Biochemist: The target is a SnoaL-like domain-containing protein from Actinomycetes.

Target sequence: MWTKQRFLEFVKTLNSQDWEELAAQFMAEELLVHTPGDGKLVGRRNFLDLFFIPMHNGVEEYFHPKTLVLDEPWLFVEAVLEYRCVRDHPTFPVQALNAGTTLWVDYFFLYGFTGDRIASLKAVRYDGRLTDTPAGITPGLGSRLPSTITEG

Starting minibinder: MIDPEEFAERLLDALVDAESLDDFDDALERILEEAEDSTKDGARLEKYYQISEIMRRIARRIFNR

The two are predicted to dock like this:
């Protein structure tokens, strides 16, 4: 059974950049991922190999949840994803990224659970903003969110 | 009865299919009315209202920028 606390543990693991551990601990083997514009992926291993690991080549990710609405086995999340580019990534899914920049993306997610695992993930990107990479990163938490990014 | 997964999926489909904010608002109203008619559970209804308000805000950002 999922709680908001277990979801925050998932976020903490994601923010540590440990993609294999994140998937092993929190994702079902038959994970279904659907993001309009990115297509549909079936299987945890396919998600990792074909999308998640390649997108992070030279890019760190920090997940900043804004709103959580839990209705087990479903969780609705509004979040800002911070993509910090440390090495050029010309094929990054949202747009090409250059080292020294940070892309901030607004997302709405629908998570579906089976037991203690994420079995499905649907997502919509609805805004984005590119900045120079902020200084003073807090390890595992990302940068302090600018107030203009946290507004709806 | 509309369960939370069906509610959420119909809202996401409506957002993807909408050509304007008015299209989305019309679809949202229909989906929310159907959900309201399908349950008397006040706690679940409040979650549907919260999700609906989030989706309206998202739609406004998509169509008004």
């Amino acid at each position: 059974m999922w709680t908001k606390q277990r979801f925050l543990e998932f976020v903490k693991t994601l923010n540590s950049q440990d993609w294999e551990e994140l998937a092993a601990q929190f994702m079902a083997e038959e994970l279904l991922v659907h993001t309009p514009g990115d297509g549909k992926l079936v299987g945890r291993r396919n998600f990792l190999d074909l999308f998640f690991i390649p997108m992070h080549n030279g890019v760190e990710e920090y997940f900043h949840p804004k709103t959580l609405v839990l209705d087990e086995p479903w969780l609705f999340v509004e979040a800002v994803l911070e993509y910090r580019c440390v090495r050029d990534h010309p094929t990054f899914p949202v747009q090409a990224l250059n080292a020294g920049t940070t892309l901030w993306v607004d997302y709405f997610f629908l998570y579906g659970f089976t037991g203690d695992r994420i079995a499905s993930l649907k997502a919509v990107r609805y805004d984005g903003r590119l900045t120079d990479t902020p200084a003073g990163i807090t390890p595992g938490l990302g940068s302090r969110l600018p107030s203009t990014i946290t507004e709806g | 009865m509309i369960d939370p997964e069906e509610f959420a999926e119909r809202l996401l489909d409506a957002l993807v299919d909408a050509e304007s904010l008015d299209d989305f608002d019309d679809a949202l109203e229909r989906i929310l009315e159907e959900a309201e008619d399908s349950t008397k559970d006040g706690a679940r209804l409040e979650k549907y209202y919260q999700i609906s308000e989030i989706m309206r805000r998202i739609a406004r950002r998509i169509f008004n920028r």

Structural biologist: All structures and binding outcomes here are computed predictions, not experimental measurements.

Biochemist: The first variant makes E5Y in the binder's first helix, I51V in its third and R65L at its tail. Would you expect that to destabilise the complex?

Structural biologist: The old residues have no assignable contacts, since the starting binder cannot be placed reliably. But no, the complex is predicted to be stabilised, and this becomes the reference. Tyr5 lies against target Trp74 and Leu110, Val51 meets target Val69 and Phe76, and Leu65 has no lasting partner. Covering that hydrophobic surface may help, though no mutation can be credited alone.

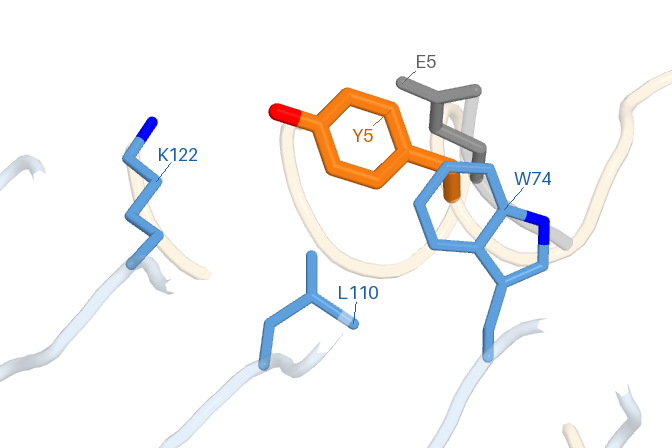
E5Y beside target Trp74, Leu110 and Lys122, with the old side chain gray, the new one orange and target residues blue. Here and below, any dashes link polar atoms that lie close in one sampled model; only those that persist from model to model count as bonds in the text.

Biochemist: Ala8, in the first helix, touches target Leu110. Which is predicted to bind more tightly, A8G or the reference?

Structural biologist: Neither; they look about equivalent, so the reference stays. Gly8 only grazes target Phe76 and Leu110, while binder Pro4 gains Phe76. The methyl group seems to contribute little.

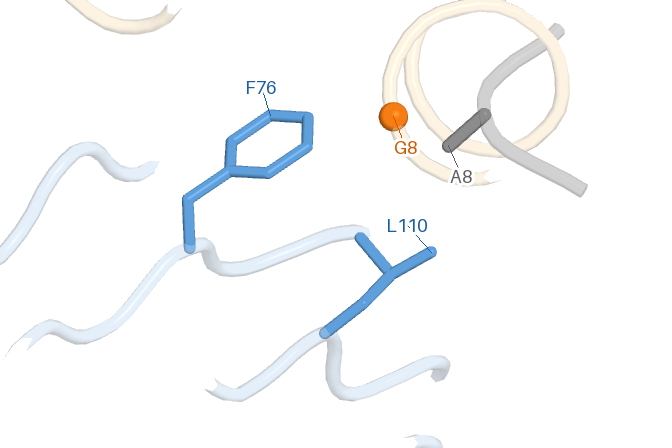
A8G with target Phe76 and Leu110.

Biochemist: Leu12, in the first helix, contacts target Phe108, Leu110, Lys122 and Val124; Ile58, in the third, contacts target Phe108 and Tyr126. What is the expected effect of L12F with I58A?

Structural biologist: Much stronger predicted binding, and both are carried forward. Phe12 keeps leucine's partners and adds target Phe76 and Phe109, while Ala58 retains isoleucine's. The ring probably fills the hydrophobic face of the target's strands more fully, although the smaller alanine may also help.

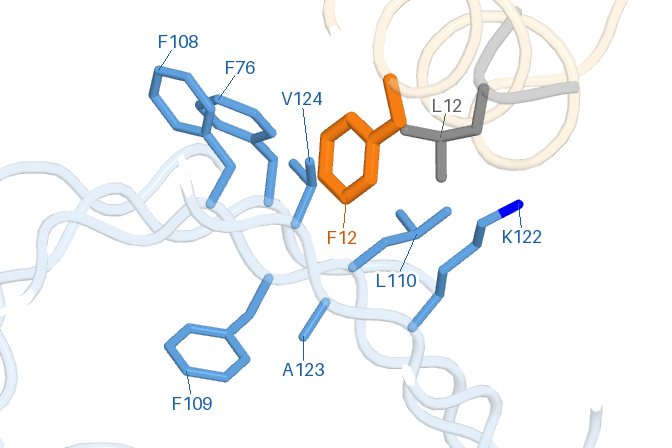
L12F among target Phe76, Phe108, Phe109, Leu110, Lys122 and Val124.

Biochemist: Ala58 sits against target Phe108 and Tyr126. Nearby, binder Arg61 forms salt bridges with target Asp106 and Asp127, though close to the target's positive Lys66. Would A58Y with R61M destabilise the complex?

Structural biologist: Yes, severely, in the prediction. Tyr58 adds target Asp106, but Met61 finds no stable partner, and binder Glu9 loses its salt bridge to target Lys122. Crowding at 58 and lost charge pairing are both plausible causes.

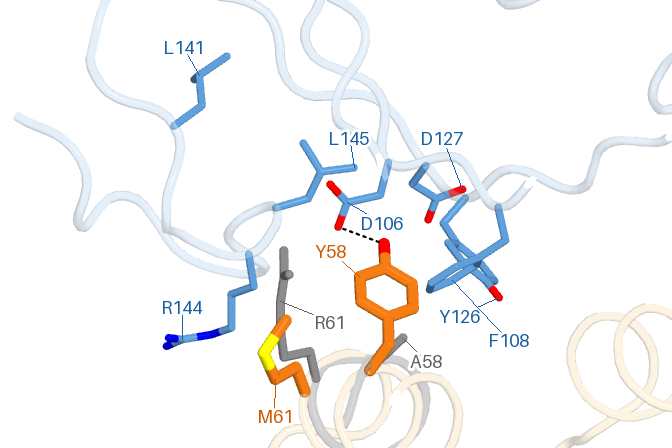
A58Y and R61M near target Asp106, Phe108, Tyr126 and Asp127.

Biochemist: Binder Glu9 and Asp13 both pair with target Lys122, while Phe63 has no regular contact. Which is favored, the reference or E9L, D13E and F63M together?

Structural biologist: The reference is predicted to bind far more tightly. Leu9 still touches the lysine but cannot balance its charge, and neither Glu13 nor Met63 engages the target. Losing the salt bridges is the likeliest cost.

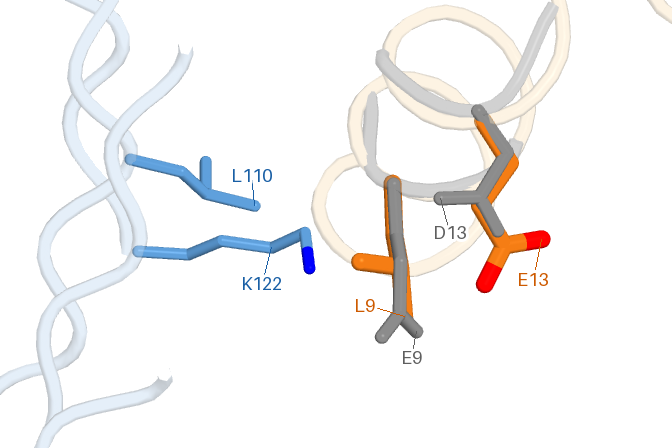
E9L and D13E near target Leu110 and Lys122.

Biochemist: Ile54, in the third helix, rests on target Thr67, Phe76, Glu78 and Phe108. What should I54M do?

Structural biologist: It is expected to diminish binding. Met54 loses Phe76, and binder Val16 loses target Val124. A compact, branched side chain may fit here better than a long, flexible one.

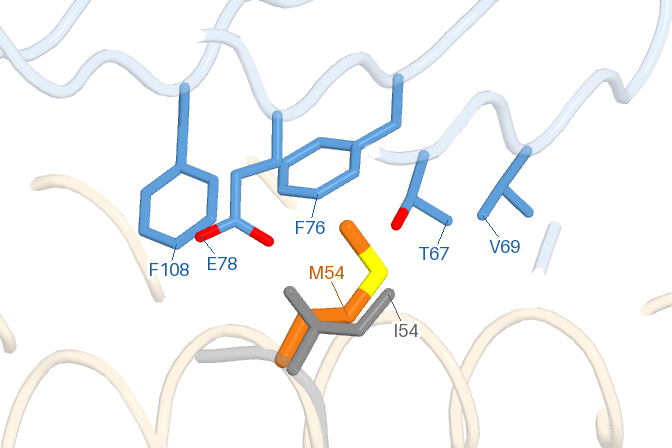
I54M with target Thr67, Val69, Phe76, Glu78 and Phe108.

Biochemist: Phe12 occupies the patch around target Phe108, whereas binder Phe63 and Leu65 make no lasting contacts. Would F12Q, F63Q and L65Y destabilise the complex?

Structural biologist: Yes, it is likely destabilised. Gln12 hydrogen-bonds to the backbone of target Phe108 and Lys122 but gives up Phe76, Phe109 and Leu110. Tyr65 hydrogen-bonds to target Asp127, and Gln63 stays free. The new polar bonds apparently cannot repay the lost hydrophobic burial.

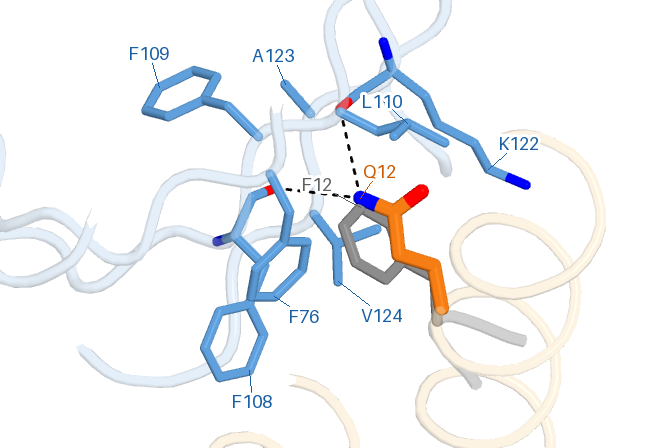
F12Q among target Phe76, Phe108, Leu110, Lys122 and Val124.

Biochemist: Along the third helix, Arg44 pairs with target Asp71, Val51 touches target Val69 and Phe76, and Ile62 touches target Tyr126. How does R44I, V51I and I62L compare with the reference?

Structural biologist: The reference is predicted to bind more tightly. The binder shifts: Ile44 has no partner, Ile51 moves to target Trp74, and Leu62 keeps Tyr126. Binder Tyr5 and Ala8 both leave target Leu110. Perhaps the arginine's salt bridge holds the helix in register, but it is not tested alone.

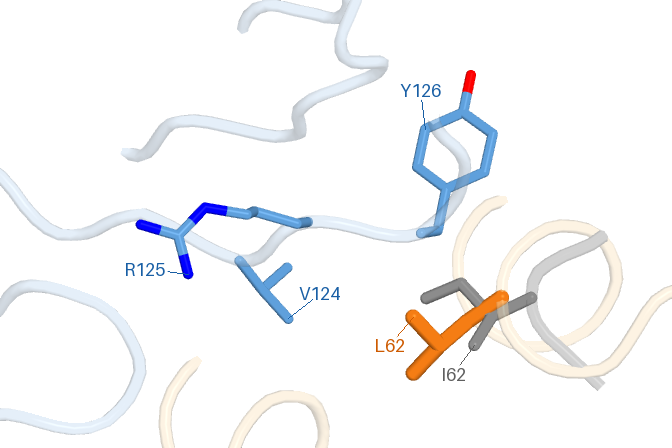
I62L near target Val124, Arg125 and Tyr126, with the old binder overlaid on the new pose.

Biochemist: Binder Tyr5 lies against target Trp74 and Leu110. What is the expected effect of Y5V?

Structural biologist: Weaker predicted binding. Val5 scarcely reaches either residue, and binder Glu9 loses its salt bridge to target Lys122. Valine is probably too short.

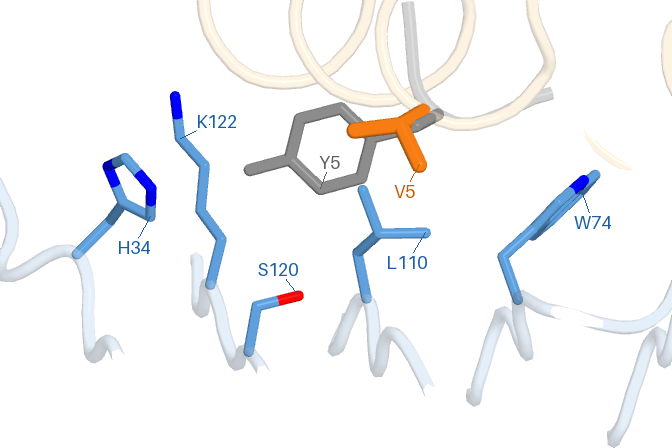
Y5V with target Trp74, Leu110 and Lys122.

Biochemist: Binder Phe12 spans the surface from target Phe76 to Val124. Would F12W destabilise the complex?

Structural biologist: Yes, the predicted loss is large. Trp12 leaves target Phe76, Phe108, Phe109 and Leu110 for His34, Pro36 and Ala123, and binder Asp13 loses its pairing with target Lys122. The indole seems too big for phenylalanine's place.

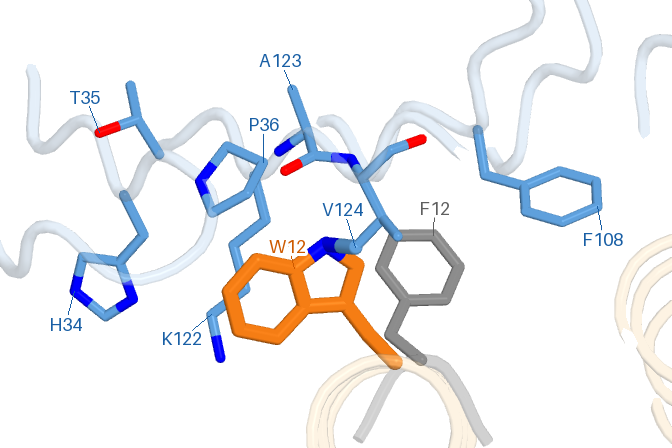
F12W near target His34, Pro36, Phe108, Lys122 and Val124.

Biochemist: Binder Asp13 pairs with target Lys122, Gln50 touches target Val69, and Phe63 is unengaged. Which is favored, D13Q, Q50E and F63Q together or the reference?

Structural biologist: The reference has the tighter predicted binding. Gln13 merely brushes target Pro36, Glu50 keeps Val69, and Gln63 remains free. Binder Phe12 also loses target Leu110. Removing a salt bridge could hurt, as could putting a charge beside valine.

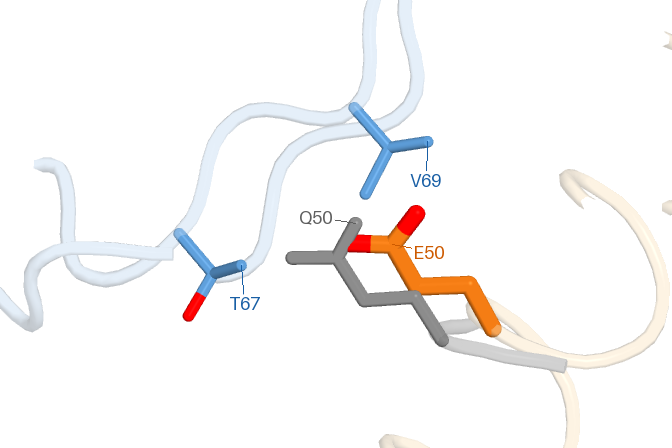
Q50E with target Thr67 and Val69.

Biochemist: Tyr5 meets target Trp74 and Leu110, while Phe12 and the third helix's Met55 share target Phe76 and Phe108. What should Y5E, F12L and M55W do?

Structural biologist: They are expected to diminish binding sharply. The binder can no longer be placed reliably, so there are no contacts to interpret. Two mutations restore starting residues, and tryptophan may crowd the core of the interface.

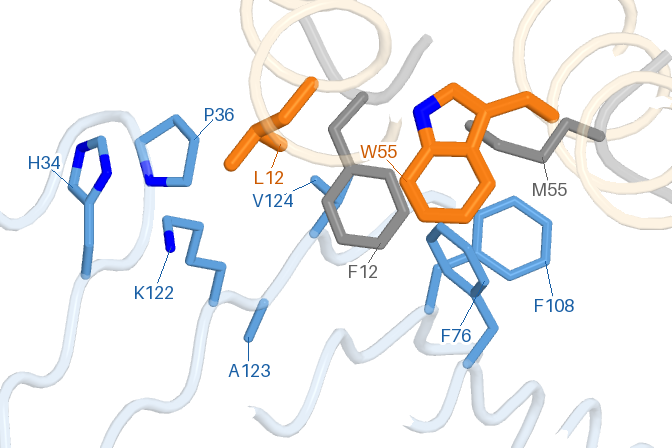
F12L and M55W near target Phe76, Phe108, Lys122 and Val124.

Biochemist: Tyr5 covers target Trp74 and Leu110, Val51 target Val69 and Phe76, and Ala58 target Phe108 and Tyr126. Would Y5V, V51Y and A58M destabilise the complex?

Structural biologist: Yes, greatly, with no dependable binding mode predicted. Y5V is already unfavorable alone, and the larger residues at 51 and 58 may push the third helix off the strands.

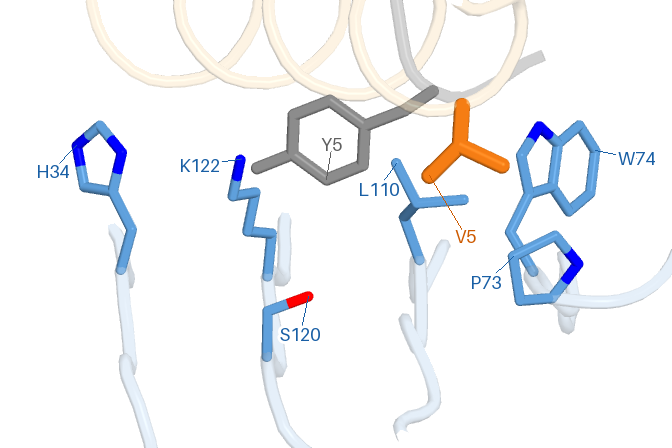
Y5V near target Pro73, Trp74, Leu110 and Lys122.

Biochemist: Binder Pro4 touches target Asp71 and Trp74. Lys47 contacts target Val69 and Asp71 and hydrogen-bonds to the Leu70 backbone, while Arg61 pairs with target Asp106 and Asp127. How does P4H, K47M and R61M compare with the reference?

Structural biologist: The reference is predicted to hold more tightly. The binder moves, bringing His4 and Met47 to target Phe76 and leaving Met61 against target Tyr126 and Asp127 without salt bridges. Phe12 exchanges target Phe76 and Phe108 for His34 and Pro36. Losing polar anchors may let the helices slide.

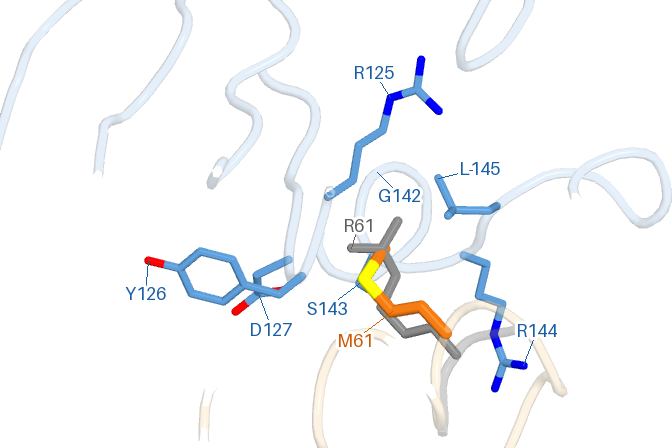
R61M near target Arg125, Tyr126 and Asp127, with the old binder overlaid on the new pose.

Biochemist: Binder Phe12 nestles among target Phe76, Phe108, Phe109 and Leu110. What is the expected effect of F12Y?

Structural biologist: A large drop in predicted binding. Tyr12 abandons those residues, touches target Pro36 and hydrogen-bonds to the backbone of target His34 and Ala123. The hydroxyl probably suits the nonpolar site poorly and draws the ring away.

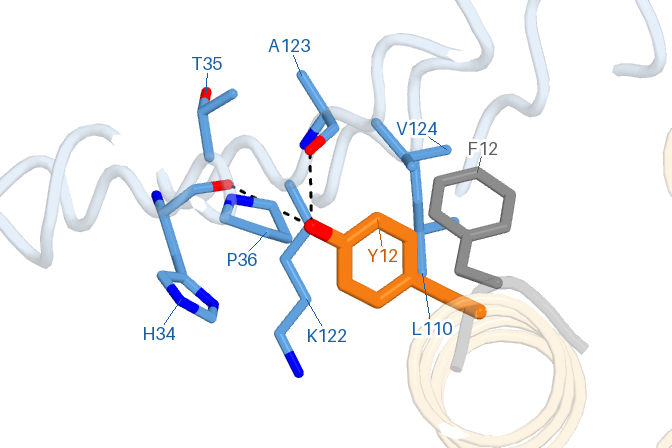
F12Y near target His34, Pro36, Leu110, Lys122 and Ala123.

Biochemist: Would Y5Q, replacing the binder ring that rests on target Trp74 and Leu110, destabilise the complex?

Structural biologist: No, the complex is likely stabilised, and this becomes the reference. Gln5 touches the same residues, so contacts do not explain the gain. Glutamine may offer the reach valine lacks with less bulk than tyrosine.

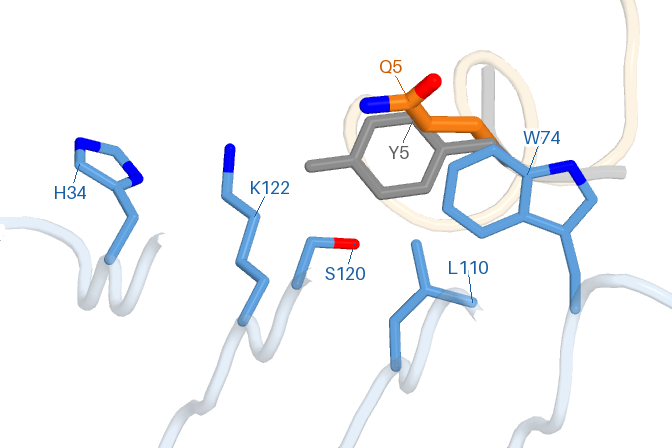
Y5Q with target Trp74, Leu110 and Lys122.

Biochemist: Binder Pro4 now touches target Trp74, and Gln50 touches target Val69. Which is favored, P4N with Q50Y or the reference?

Structural biologist: The reference, by a wide predicted margin. Asn4 hydrogen-bonds to target Asp71 and Trp74, and Tyr50 adds target Thr67, but binder Gln5 leaves Trp74 and Leu110 for target Pro73. The new interactions may come at the cost of seating the first helix well.

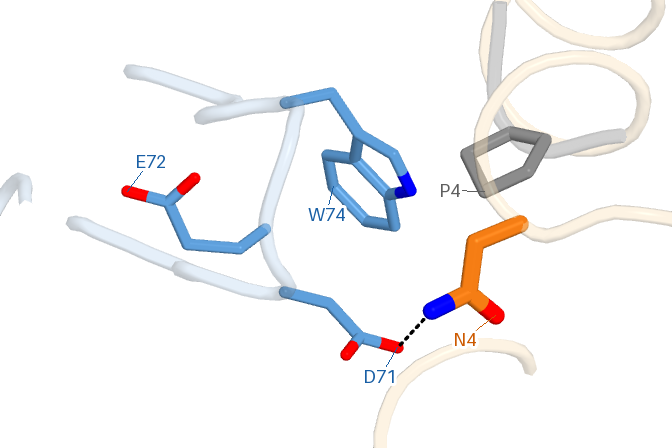
P4N with target Asp71, Glu72 and Trp74.

Biochemist: Ile2, in the binder's opening loop, has no regular partner. Val51 touches target Val69 and Phe76, and Ile62 touches target Tyr126. What should I2M, V51I and I62H do?

Structural biologist: They are expected to enhance binding, and all are kept. Met2 stays free and Ile51 keeps valine's partners. His62 retains Tyr126 and hydrogen-bonds to target Asp127, which binder Arg61 releases. That bond may help, though nothing isolates it.

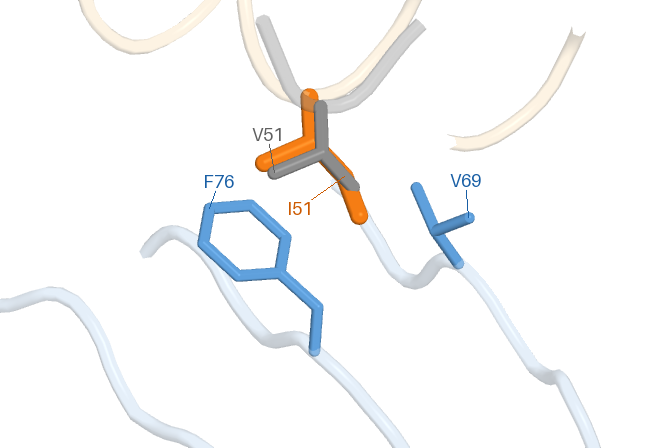
V51I with target Val69 and Phe76.

Biochemist: Binder Ile51 sits on target Val69 and Phe76. Would I51G destabilise the complex?

Structural biologist: Yes, the predicted loss is large, and the binder's placement becomes uncertain. Glycine removes the hydrophobic contact and may also loosen the helix.

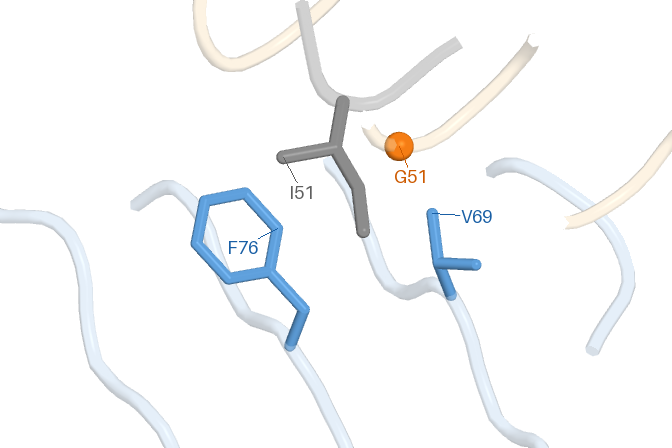
I51G with target Val69 and Phe76.

Biochemist: Which design is best overall, and what does this target want?

Structural biologist: The best carries I2M, E5Q, L12F, I58A, I62H and R65L, with position 51 back to isoleucine. It has a confidently modelled interface and is predicted to bind far better than the start.

Final sequence: MMDPQEFAERLFDALVDAESLDDFDDALERILEEAEDSTKDGARLEKYYQISEIMRRAARRHFNL

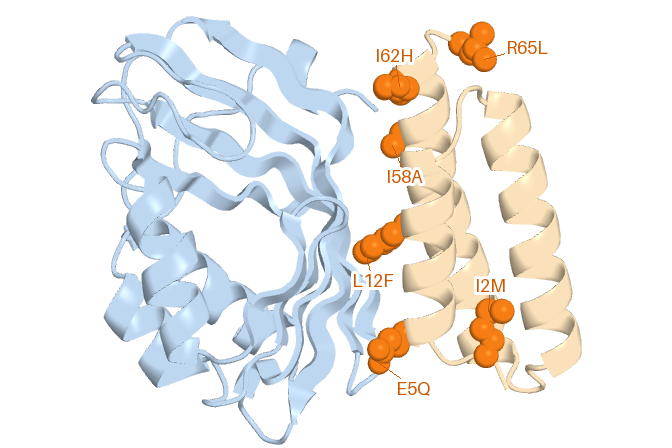
The final complex, with the target pale blue, the binder pale orange and side chains that differ from the start as orange spheres.

Structural biologist: The predictions favor two helices covering the hydrophobic face of the target's strands. Binder position 12 is best served by phenylalanine, against target Phe76 and Phe108. Beside it they favor valine or isoleucine at 51, isoleucine at 54, methionine at 55 and a small alanine at 58, with glutamine at 5 reaching target Trp74 and Leu110.

Around that core, they favor complementary polar groups: binder Glu9 and Asp13 near target Lys122, Arg44 and Lys47 at target Asp71, Arg57 at target Glu78, and His62 at target Asp127. Much of that support comes from combined mutations or the final model alone.

They disfavor tryptophan, tyrosine or glutamine at 12, glycine at 51, methionine at 54 and valine at 5. More tentatively, avoid bulky residues at 51, 55 and 58, removing the rim's charges, including Arg61, and trading hydrophobic fit for extra hydrogen bonds.